# A nanobody against 5-hydroxyisourate hydrolase

The starting design is a nanobody that rests its CDR2 loop and neighboring framework against 5-hydroxyisourate hydrolase, with further contacts from CDR1 and CDR3. All structures and binding effects described here are computed, and none is measured. Residues are numbered sequentially along each chain, not by an antibody scheme.

Target sequence: MSTLSTHVLDAVSGNPATGMRVEVQSRSQTGADPQTVGSGTTNDDGRVAELVPEGLAPGDYRIVFATGEWFAAQGVTGFYPEVAITFTVDEERHYHVPVLLSPFAFSTYRGS

Starting nanobody: EVQLVESGGGLVQAGGSLRLSCVASGITLEGHFLAWYRQPPGNERDWVATIVEEMTAYADSVKGRFTVSRDNAKNTLYLQMNSLEPEDTATYYCWDRDADIWGQGTLVTVSS

This is the structural model for those sequences.
């Protein structure tokens, strides 16, 4: 079983994005509704160290960041009501899916 | 002694290009959250661009014209500035968030 973490940073200030809700959903190959397999809230360092405590079997997943409510709490107008990233788990390892966030753009990559 | 030293500023005509360098000594930039800011004459310091690991972000005003990059072997952060406009006139500063240090700045003047 694989593990999953994230880290969200505000590109403009360099501060961690604290208190952001994050949800992980499995994707069915048959097109059935996604199921939530884990969730968390970013800590004072902008991190969720273990998003899916039960672990991830091989398959496709979606990690969803509640960016809209986070921007609103900061008093910032942003473009993204949410940011969702679909990724594949195909070997047993730790996966890190971070986000560098600004009001009108974001960047991500597969970390470790 | 820990410092960041910017260079590469100067006078350039609108439409021209410059590459700014930020050389670090006493610290290693690899893995750090690094950013460029600029302070136009008589104004507040504004965010320009960020690089951390494999992620980059840009202010809307420079998107598509500026590119931030890092050369870990040379311990140097770069800002490539293309299609320069008079509004880009400012003192440009590099910042290492992890070390919480700023460079002294390098002046860029764009003439019409």
């Amino acid at each position: 079983m694989s593990t999953l973490s994230t880290h969200v940073l505000d590109a403009v200030s360099g501060n961690p994005a604290t208190g952001m809700r994050v949800e992980v959903q499995s994707r069915s190959q048959t097109g059935a509704d996604p199921q939530t397999v884990g969730s968390g809230t970013t800590n004072d360092d902008g991190r969720v160290a273990e998003l899916v405590p039960e672990g991830l079997a091989p398959g496709d997943y979606r990690i969803v960041f509640a960016t809209g409510e986070w921007f609103a709490a900061q008093g910032v107008t942003g473009f993204y009501p949410e940011v969702a990233i679909t990724f594949t788990v195909d070997e047993e390892r730790h996966y890190h899916v971070p986000v560098l966030l600004s009001p009108f753009a974001f960047s991500t990559y597969r970390g470790s | 002694e820990v410092q960041l030293v910017e260079s590469g500023g100067g006078l350039v005509q609108a439409g021209g290009s410059l590459r700014l360098s930020c050389v670090a000594s006493g610290i290693t930039l690899e893995g750090h959250f690094l950013a460029w800011y600029r302070q136009p004459p008589g104004n507040e310091r504004d965010w320009v661009a960020t690089i951390v690991e494999e992620m980059t972000a840009y202010a809307d005003s420079v998107k598509g014209r500026f590119t931030v990059s890092r050369d870990n072997a040379k311990n140097t952060l770069y800002l490539q500035m293309n299609s320069l406009e008079p509004e880009d006139t400012a003192t440009y500063y590099c910042w290492d968030r992890d070390a919480d240090i700023w460079g002294q700045g390098t002046l860029v003047t764009v003439s019409s």

The binder grips two stretches of the target. In the first, Leu9 to Gly14, it hydrogen bonds to backbone: framework Tyr37 to Val12, framework Trp47 and CDR2 Thr50 to Ala11, and CDR3 Arg97 to Gly14. The binder's Phe33 lies alongside. The second stretch, Pro98 to Tyr109, mainly meets CDR2, with the binder's Met55 spread across it.

## The CDR loops over both stretches

What happens when the binder takes Thr50 to Phe, Glu54 to Pro and Arg97 to Ser together? The design comes out behind the start in the prediction. Phe50 still touches the target's Leu100 but has no hydroxyl to bond with Ala11, and Pro54 loses Tyr109. The binder shifts, with Ser97 bonding to the target's His7 and Arg47 instead of Gly14. No one swap can be singled out.

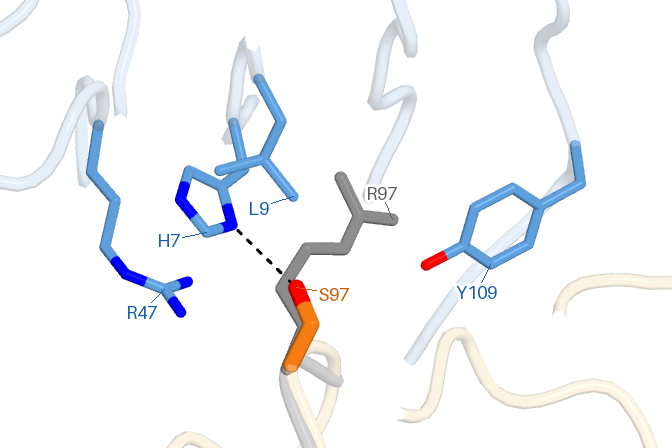
Arg97 to Ser near target His7, Leu9, Arg47 and Tyr109, with the old binder laid onto the new pose, the old side chain gray, the new orange and target residues blue. In every panel, a dashed line is a polar contact in that particular model; the text counts only contacts that most of the models share.

What about Phe33 to Leu, in CDR1? This swap is computed to be favorable and becomes the running best. Leucine keeps the target's Leu9 and Gly14 while giving up Ala11. The binder's Val52 now reaches Leu9, and its Trp95 reaches Ser13, so the smaller hydrophobic side chain may let its neighbors settle closer.

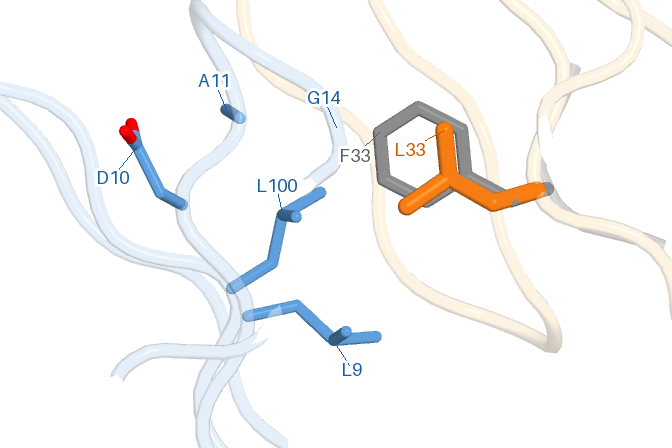
Phe33 to Leu among target Leu9, Asp10, Ala11, Gly14 and Leu100.

How do Thr56 to Leu, Ala57 to Ser and Arg97 to Pro fare? By the model, this design is much less likely to bind, and it has no reliable placement on the target. Proline cannot supply arginine's bond to Gly14, and serine puts a polar group by the target's Leu100, where Ala57 sat. Either could contribute, as could the swap at the lightly engaged position 56.

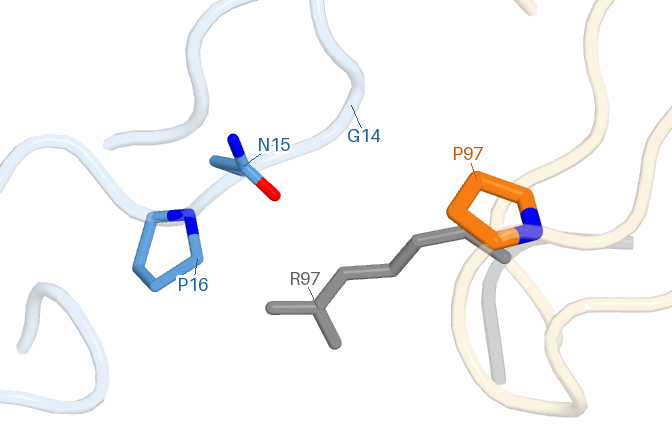
Arg97 to Pro, laid onto the earlier pose, near target Gly14, Asn15 and Pro16.

Does reversing a CDR2 charge, Glu54 to Arg, matter? The prediction is about level, and the swap is not kept. Both side chains rest on the target's Tyr109, which suggests that the contact depends little on the sign of the charge.

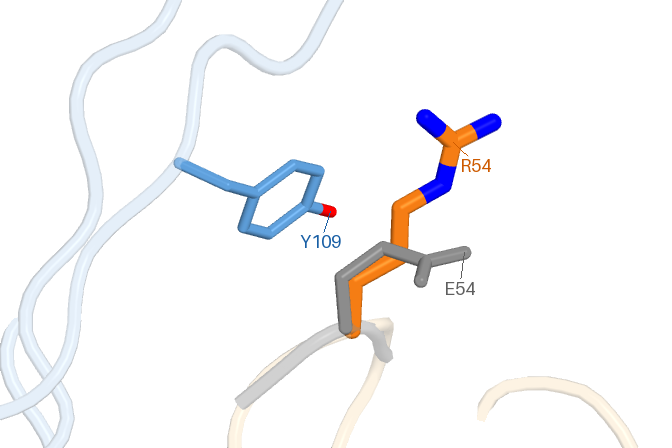
Glu54 to Arg beside target Tyr109.

And Met55 to Leu, next door? It comes out behind in the prediction. Methionine touches the target's Pro98, Val99, Leu100, Ser107, Thr108 and Tyr109. Leucine loses Val99, and a new backbone bond from the binder's Thr56 to Ser107 does not make up the difference. A long, flexible chain probably follows this surface better than a branched one.

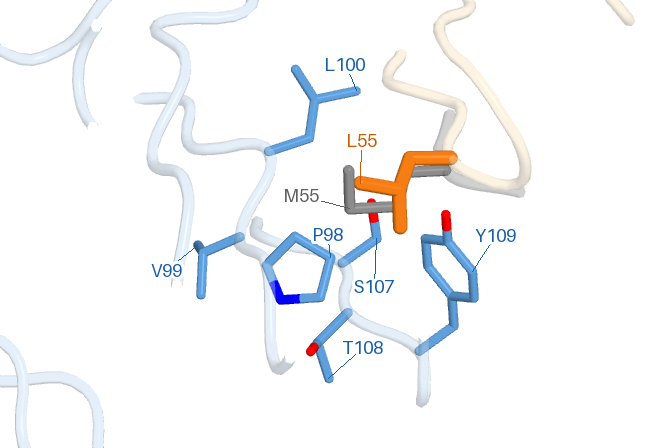
Met55 to Leu against target Pro98, Val99, Leu100, Ser107, Thr108 and Tyr109.

What if Glu54 to Arg comes with Gly31 to Asp in CDR1 and Asp98 to Gln in CDR3? The combination is more likely to bind, by the model, and all three swaps enter the running best. The contacts do not explain why. Binder positions 31 and 98 have no stable contact before or after, Arg54 stays on the target's Tyr109, and the binder's Trp95 loses Ser13. Since Arg54 alone changes little, the gain presumably involves at least one of the other swaps.

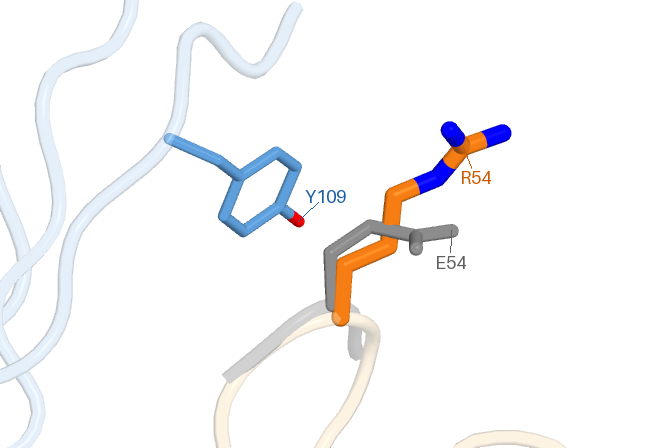
Glu54 to Arg, with target Tyr109 drawn.

## CDR2 and its neighbors around Leu9 and Leu100

What does an extra carbon do in Val52 to Leu? It is computed to be unfavorable. Valine bridges the target's Leu9 and Leu100, while leucine holds only Leu9. Both are hydrophobic, so the difference probably lies in shape.

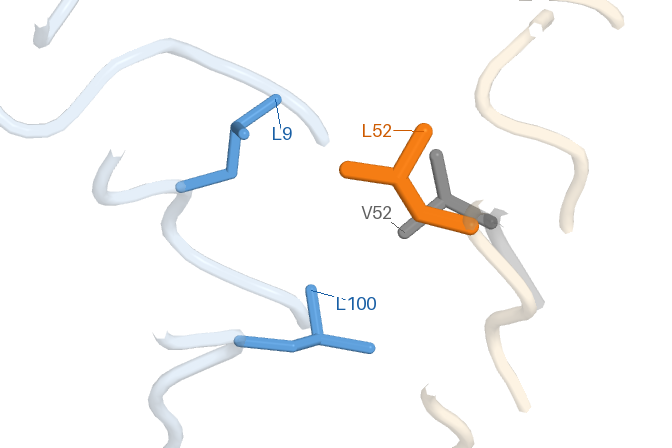
Val52 to Leu with target Leu9 and Leu100.

How is Thr50 to Arg received? This design falls far behind in the prediction, with no dependable pose. Threonine bonds to the backbone of the target's Ala11 and fits against Ala11 and Leu100. A long, charged side chain is probably hard to house in that small, largely nonpolar space.

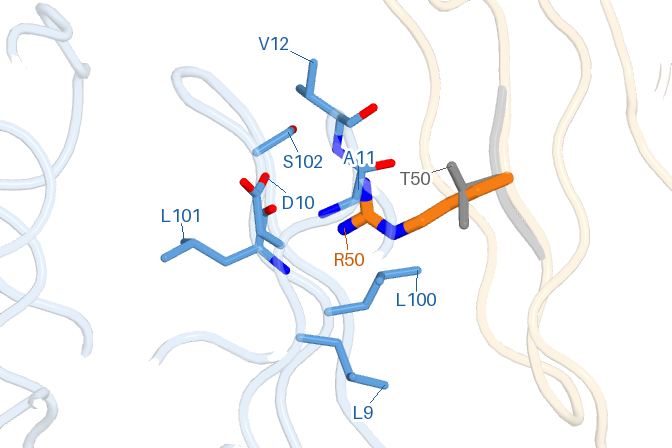
Thr50 to Arg, laid onto the earlier pose, among target Leu9 to Val12 and Leu100 to Ser102.

What comes of Val52 to Ile, Arg54 to Pro and Thr56 to Asn, all in CDR2? They are computed to be strongly unfavorable, and the model cannot place the binder with confidence. Isoleucine could disturb valine's fit between the target's Leu9 and Leu100, and proline could bend the loop beside Tyr109, but the effects of the three cannot be separated.

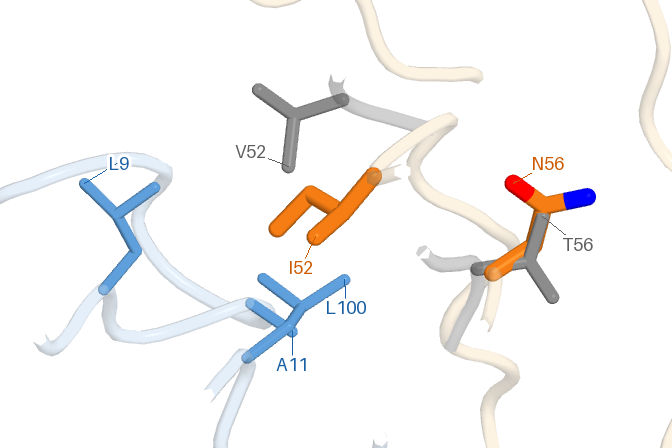
Val52 to Ile and Thr56 to Asn, laid onto the earlier pose, near target Leu9, Ala11 and Leu100.

Now take Leu33 to Ile, Glu53 to Arg and Arg97 to Lys: which way does it go? The design is far less likely to bind, by the model. Ile33 keeps the target's Leu9 and Gly14. Lys97 trades the Gly14 backbone bond for a bond to Asn15, and the binder's Trp95 loses its contact with Gly14. Glu53 hydrogen bonds to the target's Tyr109 in the running best, whereas Arg53 only grazes it, a plausible but unproven source of the loss.

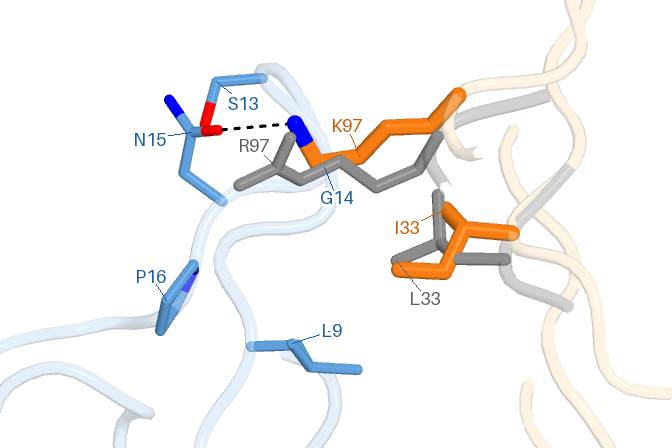
Arg97 to Lys and Leu33 to Ile near target Leu9 and Ser13 to Pro16.

What if those positions instead take Leu33 to Ser, Glu53 to Trp and Arg97 to Thr? The prediction puts this design far behind, without a trustworthy pose. It gives up leucine's hydrophobic bulk at the target's Leu9, the carboxylate at Tyr109 and the long reach to Gly14 all at once, and any of these could matter.

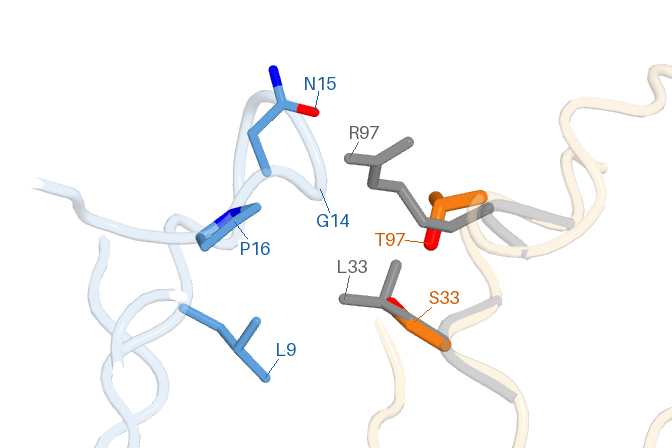
Arg97 to Thr and Leu33 to Ser, laid onto the earlier pose, near target Leu9, Gly14, Asn15 and Pro16.

How does Thr50 to Ile compare? It is computed to be highly unfavorable, and no convincing pose emerges. Isoleucine branches like threonine but is larger and lacks the hydroxyl. The lost bond to the target's Ala11, crowding, or both may be responsible.

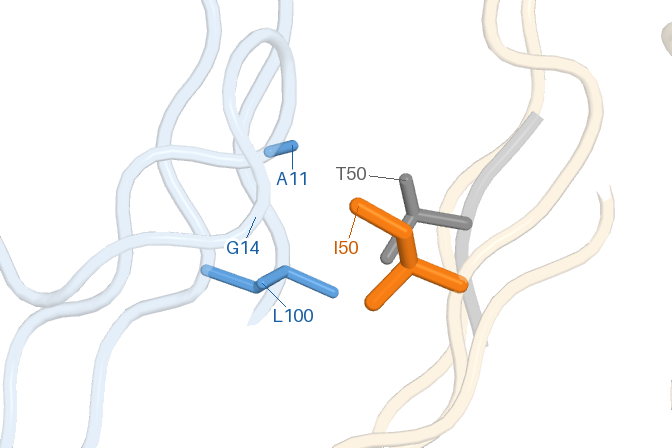
Thr50 to Ile near target Ala11, Gly14 and Leu100.

What about Ala57 to Val, toward the end of CDR2? This design comes out ahead in the prediction and becomes the running best. Alanine touches the target's Leu100, while valine also reaches Ala11, Ala105 and Phe106. Its added methyl groups appear to fill a hydrophobic hollow between the two target stretches.

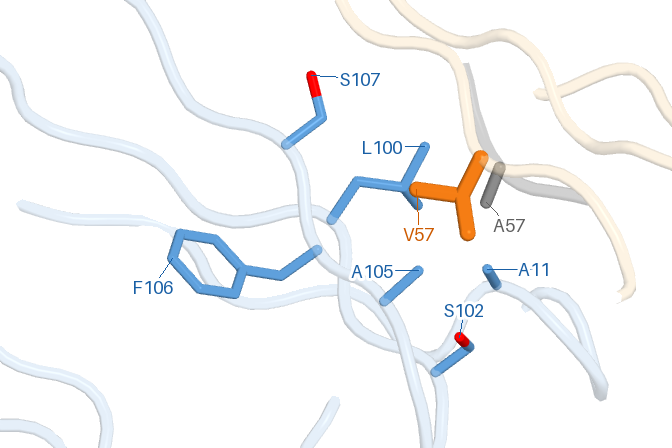
Ala57 to Val among target Ala11, Leu100, Ser102, Ala105, Phe106 and Ser107.

## Around the Gly14 loop and the Ala11 backbone

Where do Leu33 to Tyr, Arg54 to Met and Arg97 to Asn lead? By the model, binding becomes much less likely, and the pose is uncertain. Tyrosine returns a ring to the spot by the target's Leu9 where leucine is preferred to phenylalanine. That may hurt, but the side chains facing Tyr109 and Gly14 change too.

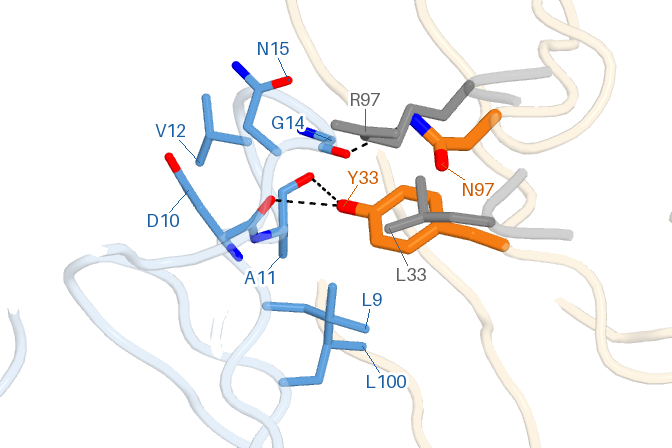
Leu33 to Tyr and Arg97 to Asn near target Leu9 to Val12, Gly14, Asn15 and Leu100.

What does Arg97 to Lys do alone? It comes out roughly even in the prediction, and arginine stays. Lysine still lies against the target's Gly14 and bonds to Asn15 instead, so another long, positive donor seems able to serve. This suggests that the earlier loss with Lys97 owes more to the accompanying Ile33 or Arg53.

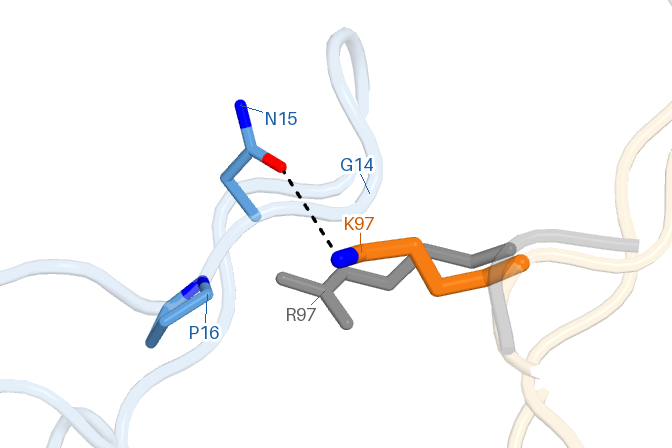
Arg97 to Lys beside target Gly14, Asn15 and Pro16.

How about Val57 to Gly, Tyr58 to Phe and Arg97 to Asn? Together they are computed to be very unfavorable. Asn97 retains a bond to the target's Gly14 backbone, and Phe58 loses only a faint touch on Ala105. Gly57, however, abandons Ala11, Ala105 and Phe106 and scarcely reaches Leu100. The emptied hollow is the likeliest cause, though it is not tested alone.

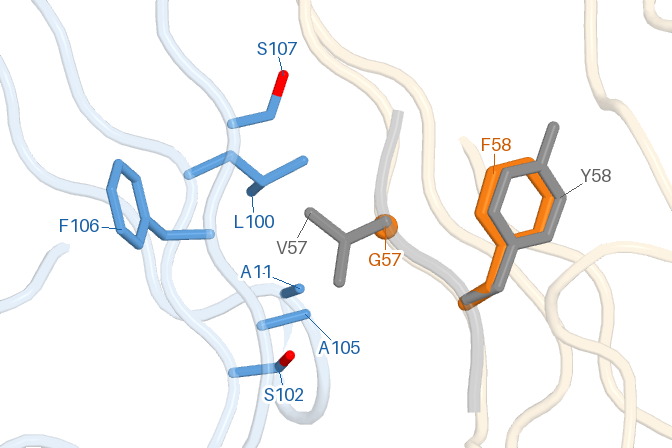
Val57 to Gly and Tyr58 to Phe near target Ala11, Leu100, Ser102 and Ala105 to Ser107.

What if Leu33 to Phe, Arg54 to Glu and Val57 to Ala restore three starting residues? The design lands far behind the running best in the prediction. The binder moves: Phe33 touches the target's Leu9, Asn15 and Pro16, Glu54 adds a backbone bond to Tyr109, and Ala57 keeps only Ala11. Framework Tyr37 and Trp47 lose their bonds to Val12 and Ala11. The result fits the separate gains from Leu33 and Val57, both undone here.

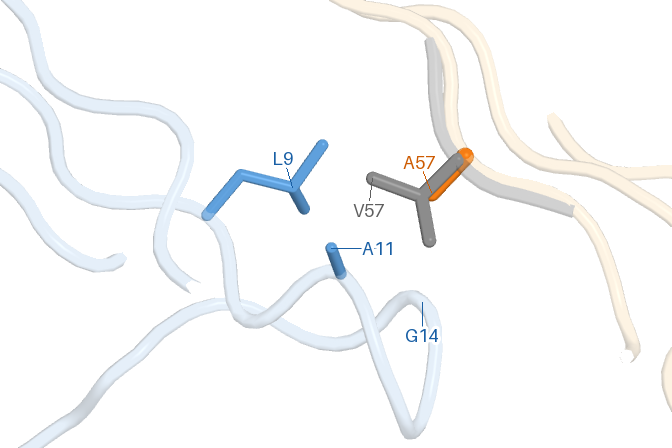
Val57 to Ala, with the old binder laid onto the new pose, near target Leu9, Ala11 and Gly14.

What happens with Arg97 to Met? The model makes this design far less likely to bind. Methionine is long but uncharged and cannot donate a side-chain hydrogen bond. It leaves the target's Gly14 with no lasting contact in exchange, the pose moves, and the binder's Val52 loses Leu9 and Leu100. Set beside lysine, this suggests that a polar tip here helps hold the whole binder in place.

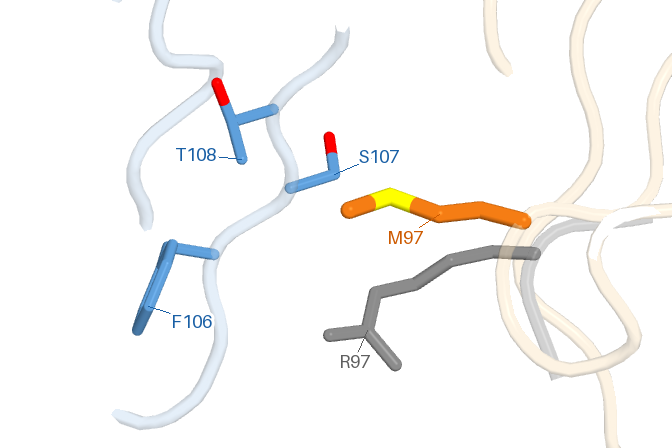
Arg97 to Met, with the old binder laid onto the new pose and target Phe106, Ser107 and Thr108 drawn.

And Thr50 to Ser? It is computed to be unfavorable, though less severely than arginine or isoleucine. Serine keeps the bond to the target's Ala11 but loses Leu100. Threonine's hydroxyl and methyl therefore both seem to be useful.

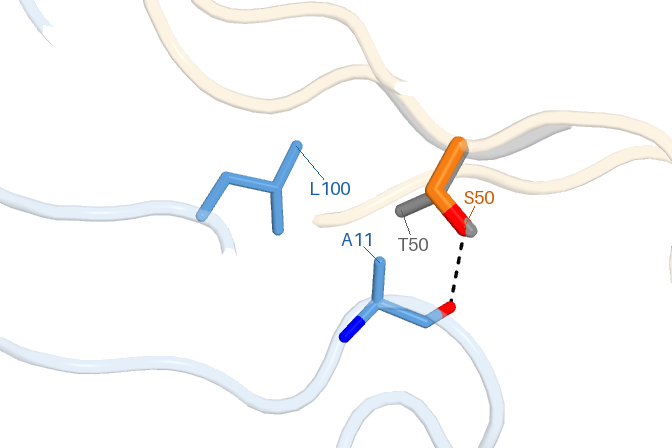
Thr50 to Ser with target Ala11 and Leu100.

## The whole interface

The best design carries Gly31 to Asp, Phe33 to Leu, Glu54 to Arg, Ala57 to Val and Asp98 to Gln. It comes out far ahead of the start in the prediction, with a confidently modelled interface.

Its sequence: EVQLVESGGGLVQAGGSLRLSCVASGITLEDHLLAWYRQPPGNERDWVATIVERMTVYADSVKGRFTVSRDNAKNTLYLQMNSLEPEDTATYYCWDRQADIWGQGTLVTVSS

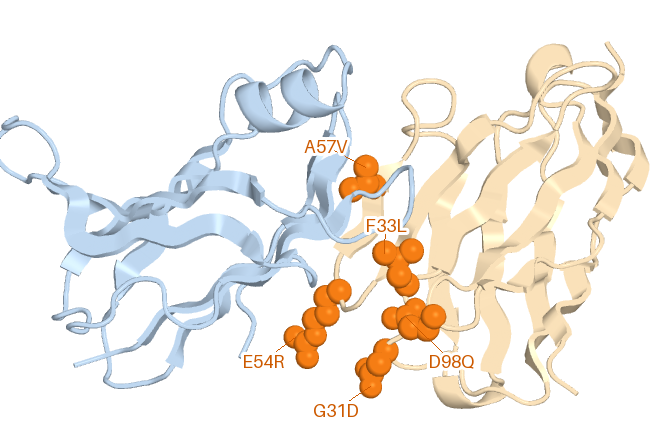
The final complex, with the target pale blue, the binder pale orange and side chains that differ from the start as orange spheres.

The predictions favor a binder that hydrogen bonds to the target's backbone at Ala11, Val12 and Gly14. Binder Tyr37 and Trp47 take part, though neither is varied. Position 50 does best with threonine, which is small and offers both a hydroxyl and a methyl. Position 97 suits a long, positive donor, arginine or lysine.

Around the target's Leu9 and Leu100, the predictions favor closely fitted hydrophobic side chains: leucine at binder position 33, valine at 52 and 57, and flexible methionine at 55. At the target's Tyr109, Glu53 supplies a hydrogen bond, while position 54 accepts either charge.

They weigh against extra bulk at 50, a ring at 33, leucine at 52 or 55, a smaller side chain at 57 and a nonpolar one at 97. Designs with proline at 54 or 97, or without Glu53, also fall behind in the prediction, but always alongside other swaps, so those cautions are less certain.